# A nanobody against a DUF5655 domain-containing protein

Let's begin with the surface our nanobody covers. It belongs to a DUF5655 domain-containing protein from the Terrabacteria group, and it runs from a loop of mostly nonpolar side chains, along a short acidic helix, to a glycine-proline turn and a neighbouring loop. The structures and binding changes we discuss are all computed predictions, and none has been measured.

Here is the target: MTWTCPHCARRFGRRNQSHECAPALTVEEYFSTGPAFERPIFEVVREHLESLGPVVVEPVQVGVFFKRSRMFAELRPRTRWVVLSFVVPGVVSSDRVTRRMAVSSNRTYHLTRLRSPSDVDEEVRSWLTEAYLSSPV

And here is the starting nanobody: QWQLVESGGGLVQAGGSLRLSCTASGFTVSKARMGWYRQTAGNEREWVAFIFPLGRTRYADSVKGRFTISRDNAKNTVYLQMNSLKPEDTAVYYCATFQRFRGFEISWGQGTPVTVSS

Here is the predicted structure of the unmutated complex.
């Protein structure tokens, strides 16, 4: 069951779920503010994910979500880098992963920092590919 | 450091109009996303209108066609013109500014109450 907020039209998993009540943004609205270095990183991530198949790109107040039936990756800007979060079944042991948070026995969130488009390299692309392919349709 | 001061609220009869003002200090309103929210008793704040740096505006469905957000860059001020007011528009109205380049932050004014009598 999902609930659509009557004020902002965003969908949530629970009726009357507490949230920062504001509409989802278009890509152009989202990038009309924020740090200039963010968009080039987003574009490389988006291009890779879209090359794999259908993906919902949902900019919100805090960042950009990438979804199939559920969110499987997220970009959030910080002062000097963009944090990429991604969900895969296993544990990624790379030193580039700054935090790991198990969500269930076969889903683990991983965080990594992206400072430039070149940080979206073959390794990061492989993580994004796994996150996409393992995410439910 | 950043400050938002709302004004223009009050008591008005249904069908009437009010113009809310929000004067900013510490930043330039034309370079920020500015917005209005409102809050009724017992509820969370809800979005009313946004204005973006290039002038694009967005409105909640409940106010579209009746409310207009605008700004006067010389006065560093954002306005909410509220026409055809209804009792359900009764709320405390908050001006907001949004920052993303140091992580996500919303800065709020203290709010200005609006009461629409039937």
């Amino acid at each position: 069951m999902t609930w659509t907020c009557p004020h902002c039209a965003r969908r949530f998993g629970r009726r009357n779920q507490s949230h920062e009540c504001a509409p989802a943004l278009t890509v152009e609205e989202y990038f009309s503010t924020g740090p200039a270095f963010e968009r080039p990183i987003f574009e490389v991530v988006r291009e890779h994910l879209e090359s794999l198949g259908p993906v919902v790109v949902e900019p919100v107040q805090v960042g950009v979500f990438f979804k199939r039936s559920r969110m499987f990756a997220e970009l959030r800007p910080r002062t000097r880098w963009v944090v990429l979060s991604f969900v895969v079944p296993g544990v990624v042991s790379s030193d580039r992963v700054t935090r790991r948070m198990a969500v269930s026995s076969n889903r683990t969130y991983h965080l990594t920092r992206l400072r430039s488009p070149s940080d979206v390299d073959e390794e990061v692309r492989s993580w994004l590919t796994e996150a996409y392919l393992s995410s439910p349709v | 450091q950043w400050q938002l001061v709302e004004s223009g609220g009050g008591l008005v009869q249904a069908g009437g109009s009010l113009r809310l003002s929000c004067t900013a200090s510490g930043f330039t309103v034309s370079k920020a996303r500015m917005g209005w929210y409102r809050q009724t008793a017992g509820n969370e704040r809800e979005w009313v209108a946004f204005i973006f740096p290039l002038g694009r505006t967005r409105y909640a469905d409940s106010v579209k066609g009746r409310f207009t957000i605008s700004r006067d860059n010389a006065k560093n001020t954002v306005y909410l013109q509220m026409n055809s007011l209804k009792p359900e528009d009764t709320a405390v109205y908050y001006c907001a500014t949004f920052q993303r380049f140091r992580g996500f932050e919303i800065s709020w004014g203290q709010g200005t109450p609006v009461t629409v009598s039937s």

Each step mutates the best design so far, which we call the baseline.

## CDR2 and its neighbours along the acidic helix

Step 1 is P53L+R56I, and predicted binding is worse than that of the baseline. In the binder's CDR2, P53 rests against target S32 and T33, while R56 forms a salt bridge with target E29. The mutations replace a rigid ring and a positive charge with branched hydrocarbons. The variant cannot be placed reliably on the target, and either change could be responsible.

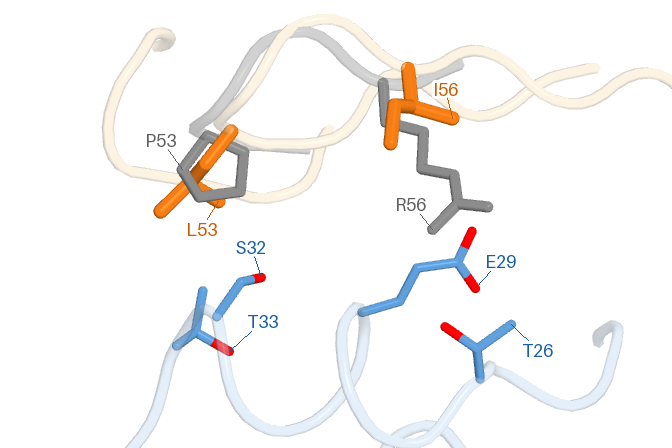
P53L+R56I beside target T26, E29, S32 and T33, with old side chains gray, new ones orange and target residues blue. The close-ups each come from a single predicted structure, whose polar contacts are dashed; the discussion ignores those that don't recur across predictions.

With R33I+P53A, step 2, the binder is expected to grip the target worse. Binder R33, in CDR1, hydrogen-bonds to target Q61, which an isoleucine side chain cannot do. Alanine at 53, meanwhile, frees a backbone that proline restrains. Both are plausible costs, but we have no dependable new pose to inspect.

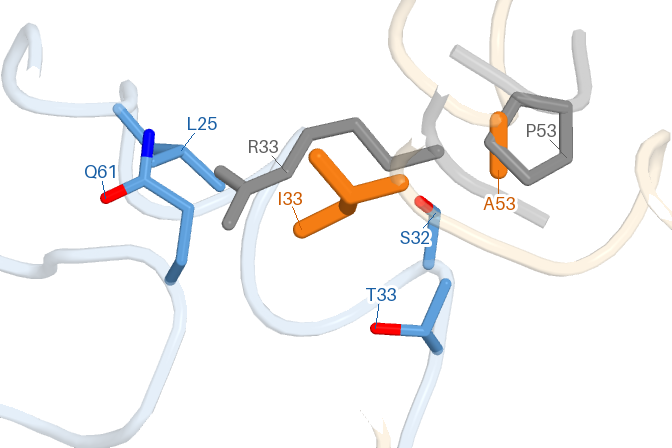
R33I+P53A with target L25, S32, T33 and Q61.

Step 3, R33I+F50L+R100L, makes the modelled interaction weaker than the baseline's. Binder F50 lies against target A22 and P23. R100, in CDR3, hydrogen-bonds to target Y30 and the backbone of Y30 and T33, and pairs with target E38. Leucine offers neither a flat ring nor those polar bonds, though with three mutations and no trustworthy pose, we cannot divide the blame.

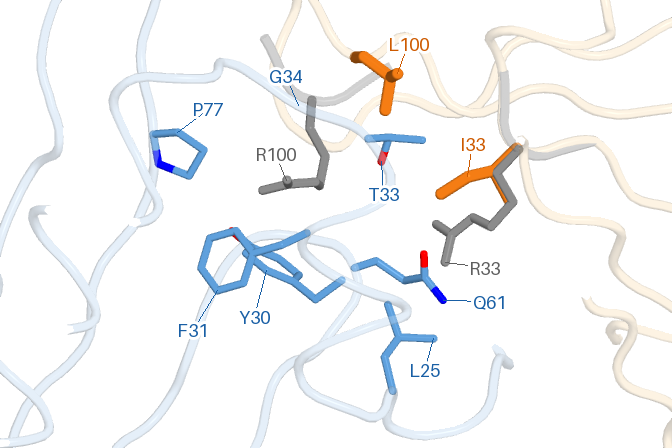
R100L and R33I laid onto the earlier pose, near target L25, Y30, T33 and Q61.

In the model, step 4, T57I, appears to leave the binder no better or worse at binding. Neither side chain at this CDR2 position keeps contact with the target. Other contacts shuffle: binder Y37 and W47 gain hydrogen bonds to the target backbone, for example, while binder E46 loses its bond to target H7. We stay with the starting design.

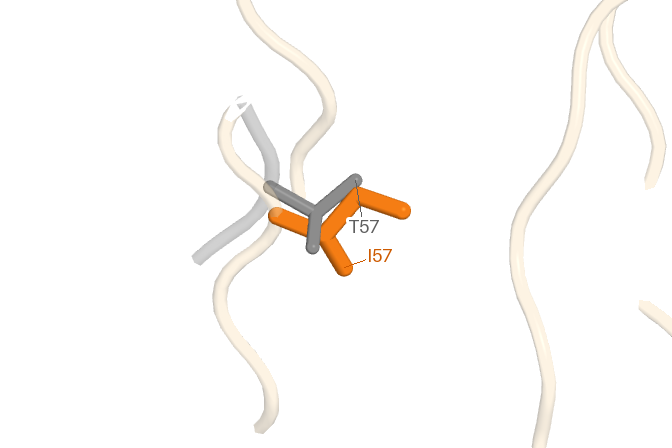
T57I, with no target residue close enough to be drawn.

## CDR3 and CDR1 around target Y30 and Q61

Step 5 gives us the R100G variant, a worse binder than the baseline by prediction. Think about what arginine does here: it lies against target Y30 and G34, donates hydrogen bonds, and meets the negative charge of target E38. Glycine has no side chain for any of this, and no clear pose emerges. Because this mutation comes alone, we can assign the loss to position 100.

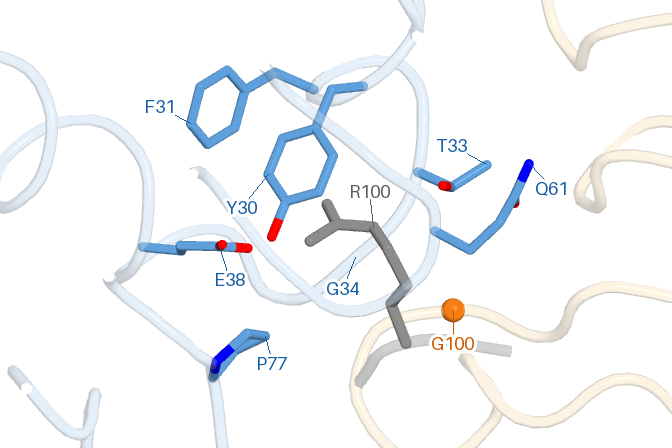
R100G laid onto the earlier pose, near target Y30, T33, G34 and E38.

Step 6 puts F50L+P53R+R100K on the binder, and computed binding is down against the baseline. Lysine keeps the charge at 100 but lacks arginine's flat fan of hydrogen-bond donors. The binder also loses its aromatic ring against target A22 and P23, and its proline against target S32 and T33. The resulting pose is uncertain, and we cannot tell whether lysine alone would do.

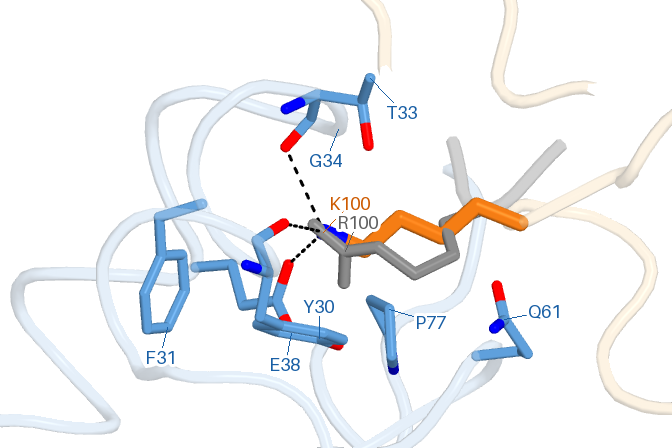
R100K among target Y30, T33, G34, E38 and P77.

After step 7, T28A+R33Q+R102G, predicted binding is better than the baseline's. Binder Q33 keeps the hydrogen bond to target Q61 with a shorter, neutral side chain, so that bond needs no charge. Binder position 28 has no lasting contact before or after. Position 102 grazes target T79 as arginine, and target R78 and T79 as glycine, while binder R100 gains packing against target P77.

Perhaps removing a positive charge near target R78 helps CDR3 settle, but no mutation is isolated here. All three go forward as our new baseline.

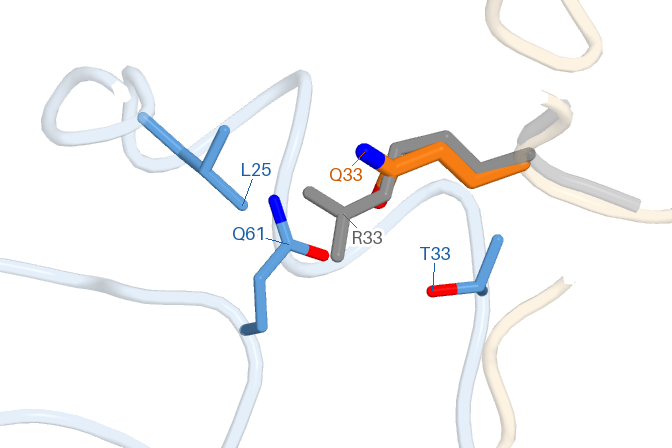
R33Q with target L25, T33 and Q61.

With M34I, step 8, the modelled binder grips the target about the same. This CDR1 position makes no sustained target contact as either methionine or isoleucine, which may explain why one hydrophobic residue serves as well as the other. Binder L54 picks up a contact with target S32, but we leave the mutation behind.

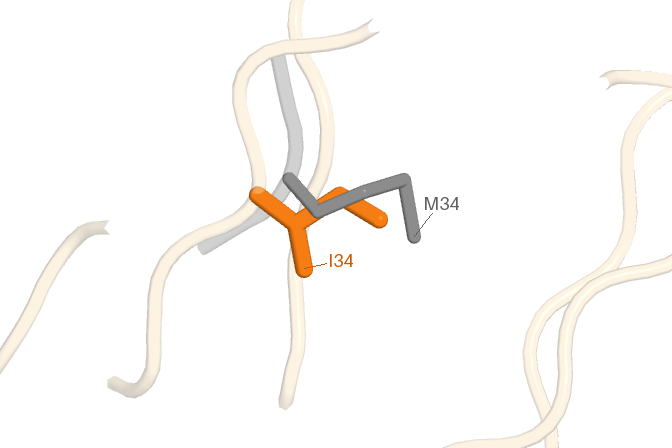
M34I, with no target residue near enough to appear.

## The flanks of CDR2 and CDR3

Relative to the baseline, step 9, R58E+G102I, makes the predicted interaction weaker. Binder R58 forms a salt bridge with target E29 and hydrogen-bonds to the backbone of target A24; glutamate only leans on target P23. Binder I102 loses glycine's light touch on target R78 and T79. Elsewhere, binder L54 and R56 gain contacts while P53 and F104 lose some. A negative charge near target E29 may be unwelcome, or isoleucine may constrain CDR3.

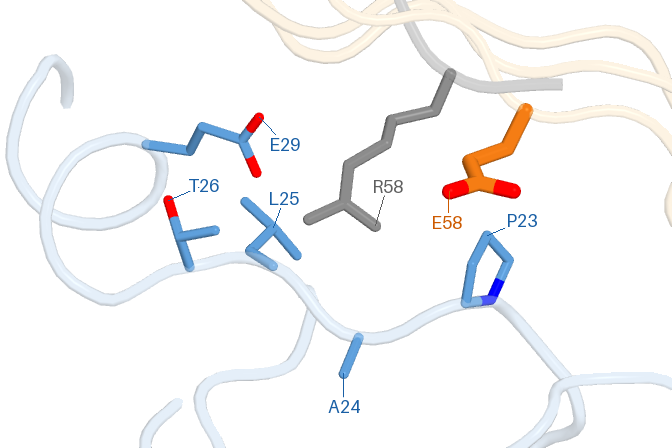
R58E beside target P23, A24, L25, T26 and E29.

In the model, step 10, E105S+I106V, appears to leave the binder better at binding. Binder position 105 has no persistent target contact in either form, and shortening I106 to valine removes only a faint contact with target E20. The contacts don't explain the gain. Shedding a negative charge against an acidic surface might help, but that is conjecture. Both mutations join the baseline.

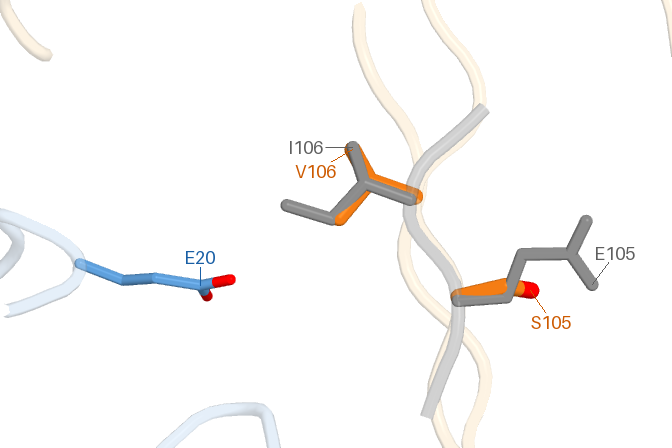
I106V and E105S with target E20.

## The central patch, from target L25 to P35

Step 11 gives the F52I+P53Q+F101L variant, predicted to be a far worse binder than the baseline. Binder F52 covers target L25 and E29, P53 meets target S32 and T33, and F101 sits against target P35. Aromatic faces pack well on proline and other aliphatic groups, so the smaller replacements may fit poorly. Glutamine at 53 could matter too, and the variant finds no convincing pose.

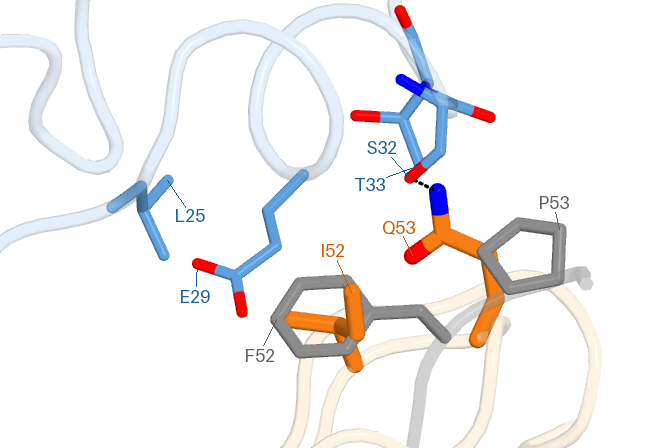
F52I and P53Q with target L25, E29, S32 and T33.

Step 12 puts P53E+R56H on the binder, and computed binding is sharply down. Glutamate replaces the proline beside target S32 and T33, bringing negative charge toward an acidic helix. Histidine, shorter and mostly neutral, is unlikely to preserve the salt bridge to target E29. That suggests a charge mismatch, although the new pose is too uncertain to check.

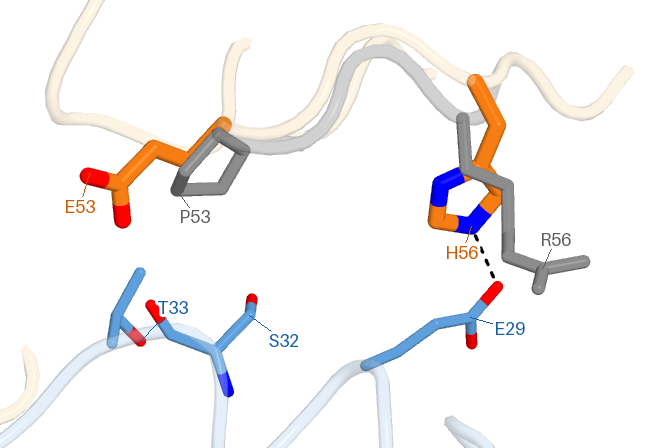
P53E+R56H beside target E29, S32 and T33.

After step 13, F98L+R100Y+G103E, predicted binding is far worse than the baseline's. Binder F98 ordinarily rests on target Q61, and G103 just brushes target P77 and R78. Tyrosine at 100 can hydrogen-bond, but it cannot form arginine's salt bridge with target E38. With no reliable pose, losing R100 is a reasonable suspect, given step 5, though the other mutations may contribute.

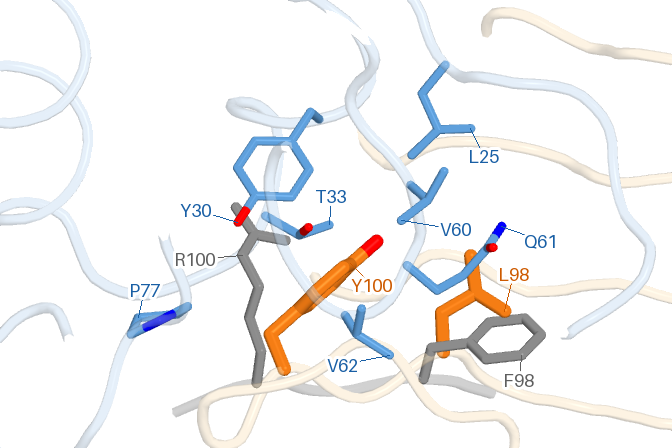
R100Y and F98L laid onto the earlier pose, near target Y30, T33, Q61 and V62.

With R100W+G102W, step 14, the binder is expected to grip the target far worse. One tryptophan replaces the arginine bonded to target Y30, T33 and E38; the other replaces a glycine that skims target R78 and T79. The variant has no well-defined placement. Lost polar bonds, crowding, or both could account for that.

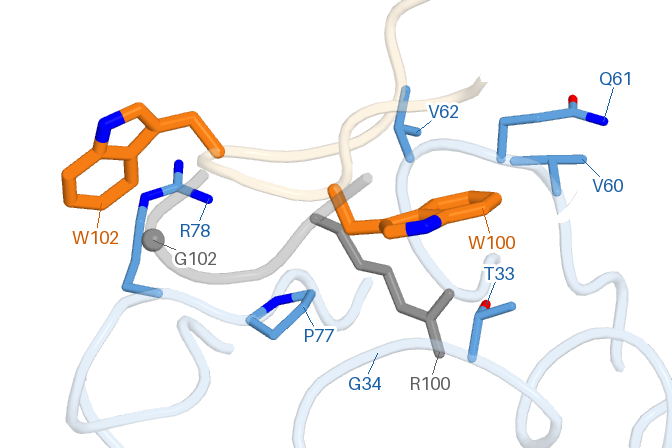
R100W+G102W laid onto the earlier pose, near target T33, G34, P77 and R78.

## The two sides of the site, target E29 and Q61

Relative to the baseline, step 15, R58A, makes the predicted interaction stronger. The binder gives up a salt bridge to target E29 and a hydrogen bond to the backbone of target A24, and alanine scarcely reaches target P23. Binder P53 also leaves target S32. Yet binder Q33, W47 and L54 gain packing against target Q61, C21 and E28, respectively.

Binder R56 already pairs with target E29, so a second arginine may be dispensable, and a small neutral residue may let its neighbours settle. The glutamate in step 9 differs in adding negative charge, and in arriving with another mutation. We carry R58A forward.

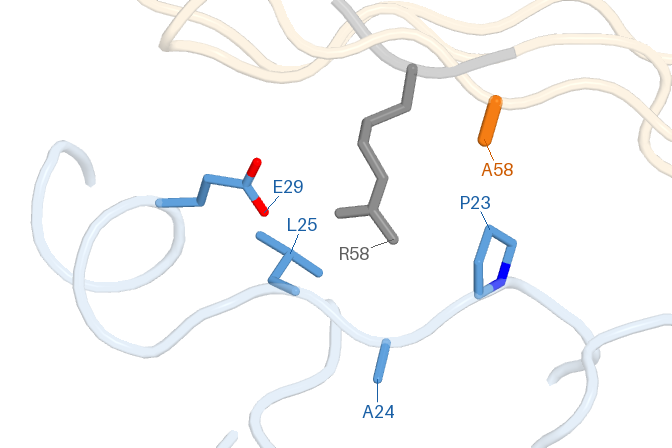
R58A beside target P23, A24, L25 and E29.

In the model, step 16, R100M+G103Y+F104N, appears to leave the binder far worse at binding. Here the pose shifts. Binder M100 has none of arginine's bonds and only grazes target Q61 and V62, the pair that binder F104 covers in the baseline. Binder N104 ends up loosely beside target H19 and E20, while Y103 meets target F65. The new contacts apparently cannot make up for the original CDR3 anchoring.

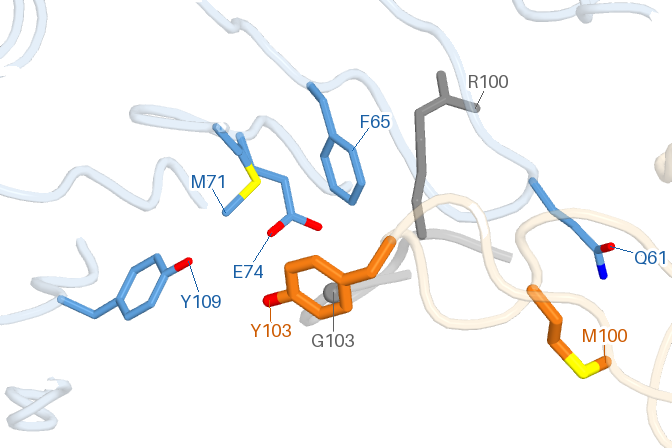
R100M and G103Y, with the old binder laid onto the new pose, near target Q61, F65, M71 and E74.

Step 17 gives the L54K variant, by prediction a far worse binder than the baseline. Binder L54 lies across target E28, E29 and S32. You might expect lysine to suit those glutamates, but it holds no stable contact, and binder P53 loses its packing on target T33. The likely lesson is that acidic residues also offer carbon surface, which leucine covers better than a flexible, well-hydrated lysine.

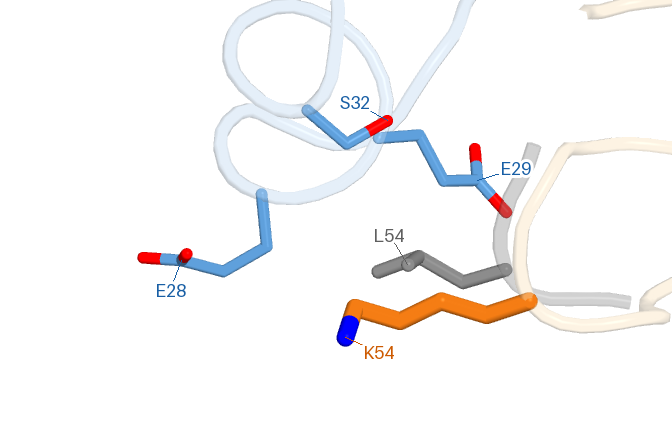
L54K beside target E28, E29 and S32.

## What this target wants from a binder

The best design overall is the one from step 15, carrying T28A+R33Q+R58A+R102G+E105S+I106V. It is predicted to bind far better than the starting nanobody, with moderate confidence in the modelled interface.

Its sequence is: QWQLVESGGGLVQAGGSLRLSCTASGFAVSKAQMGWYRQTAGNEREWVAFIFPLGRTAYADSVKGRFTISRDNAKNTVYLQMNSLKPEDTAVYYCATFQRFGGFSVSWGQGTPVTVSS

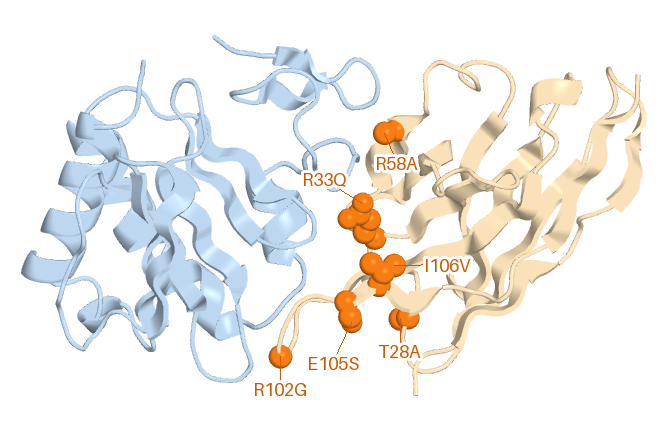
The whole final complex, with the target pale blue, the binder pale orange and side chains that differ from the start as orange spheres.

The predictions most clearly favor arginine at binder position 100, bonding to target Y30, T33 and E38, and leucine at 54, lying on the acidic helix. They also prefer small, neutral alanine to arginine at 58. Single mutations support each of these choices.

Combined mutations suggest keeping binder P53, the positive R56, and the phenylalanines at 50, 52, 98, 101 and 104. Glutamine at 33, glycine at 102, serine at 105 and valine at 106 belong to favored combinations, without individual credit.

What the predictions discourage is replacing the binder's R100, trading its aromatic packing for smaller side chains, putting lysine at 54 and, less certainly, adding glutamates that face the acidic helix.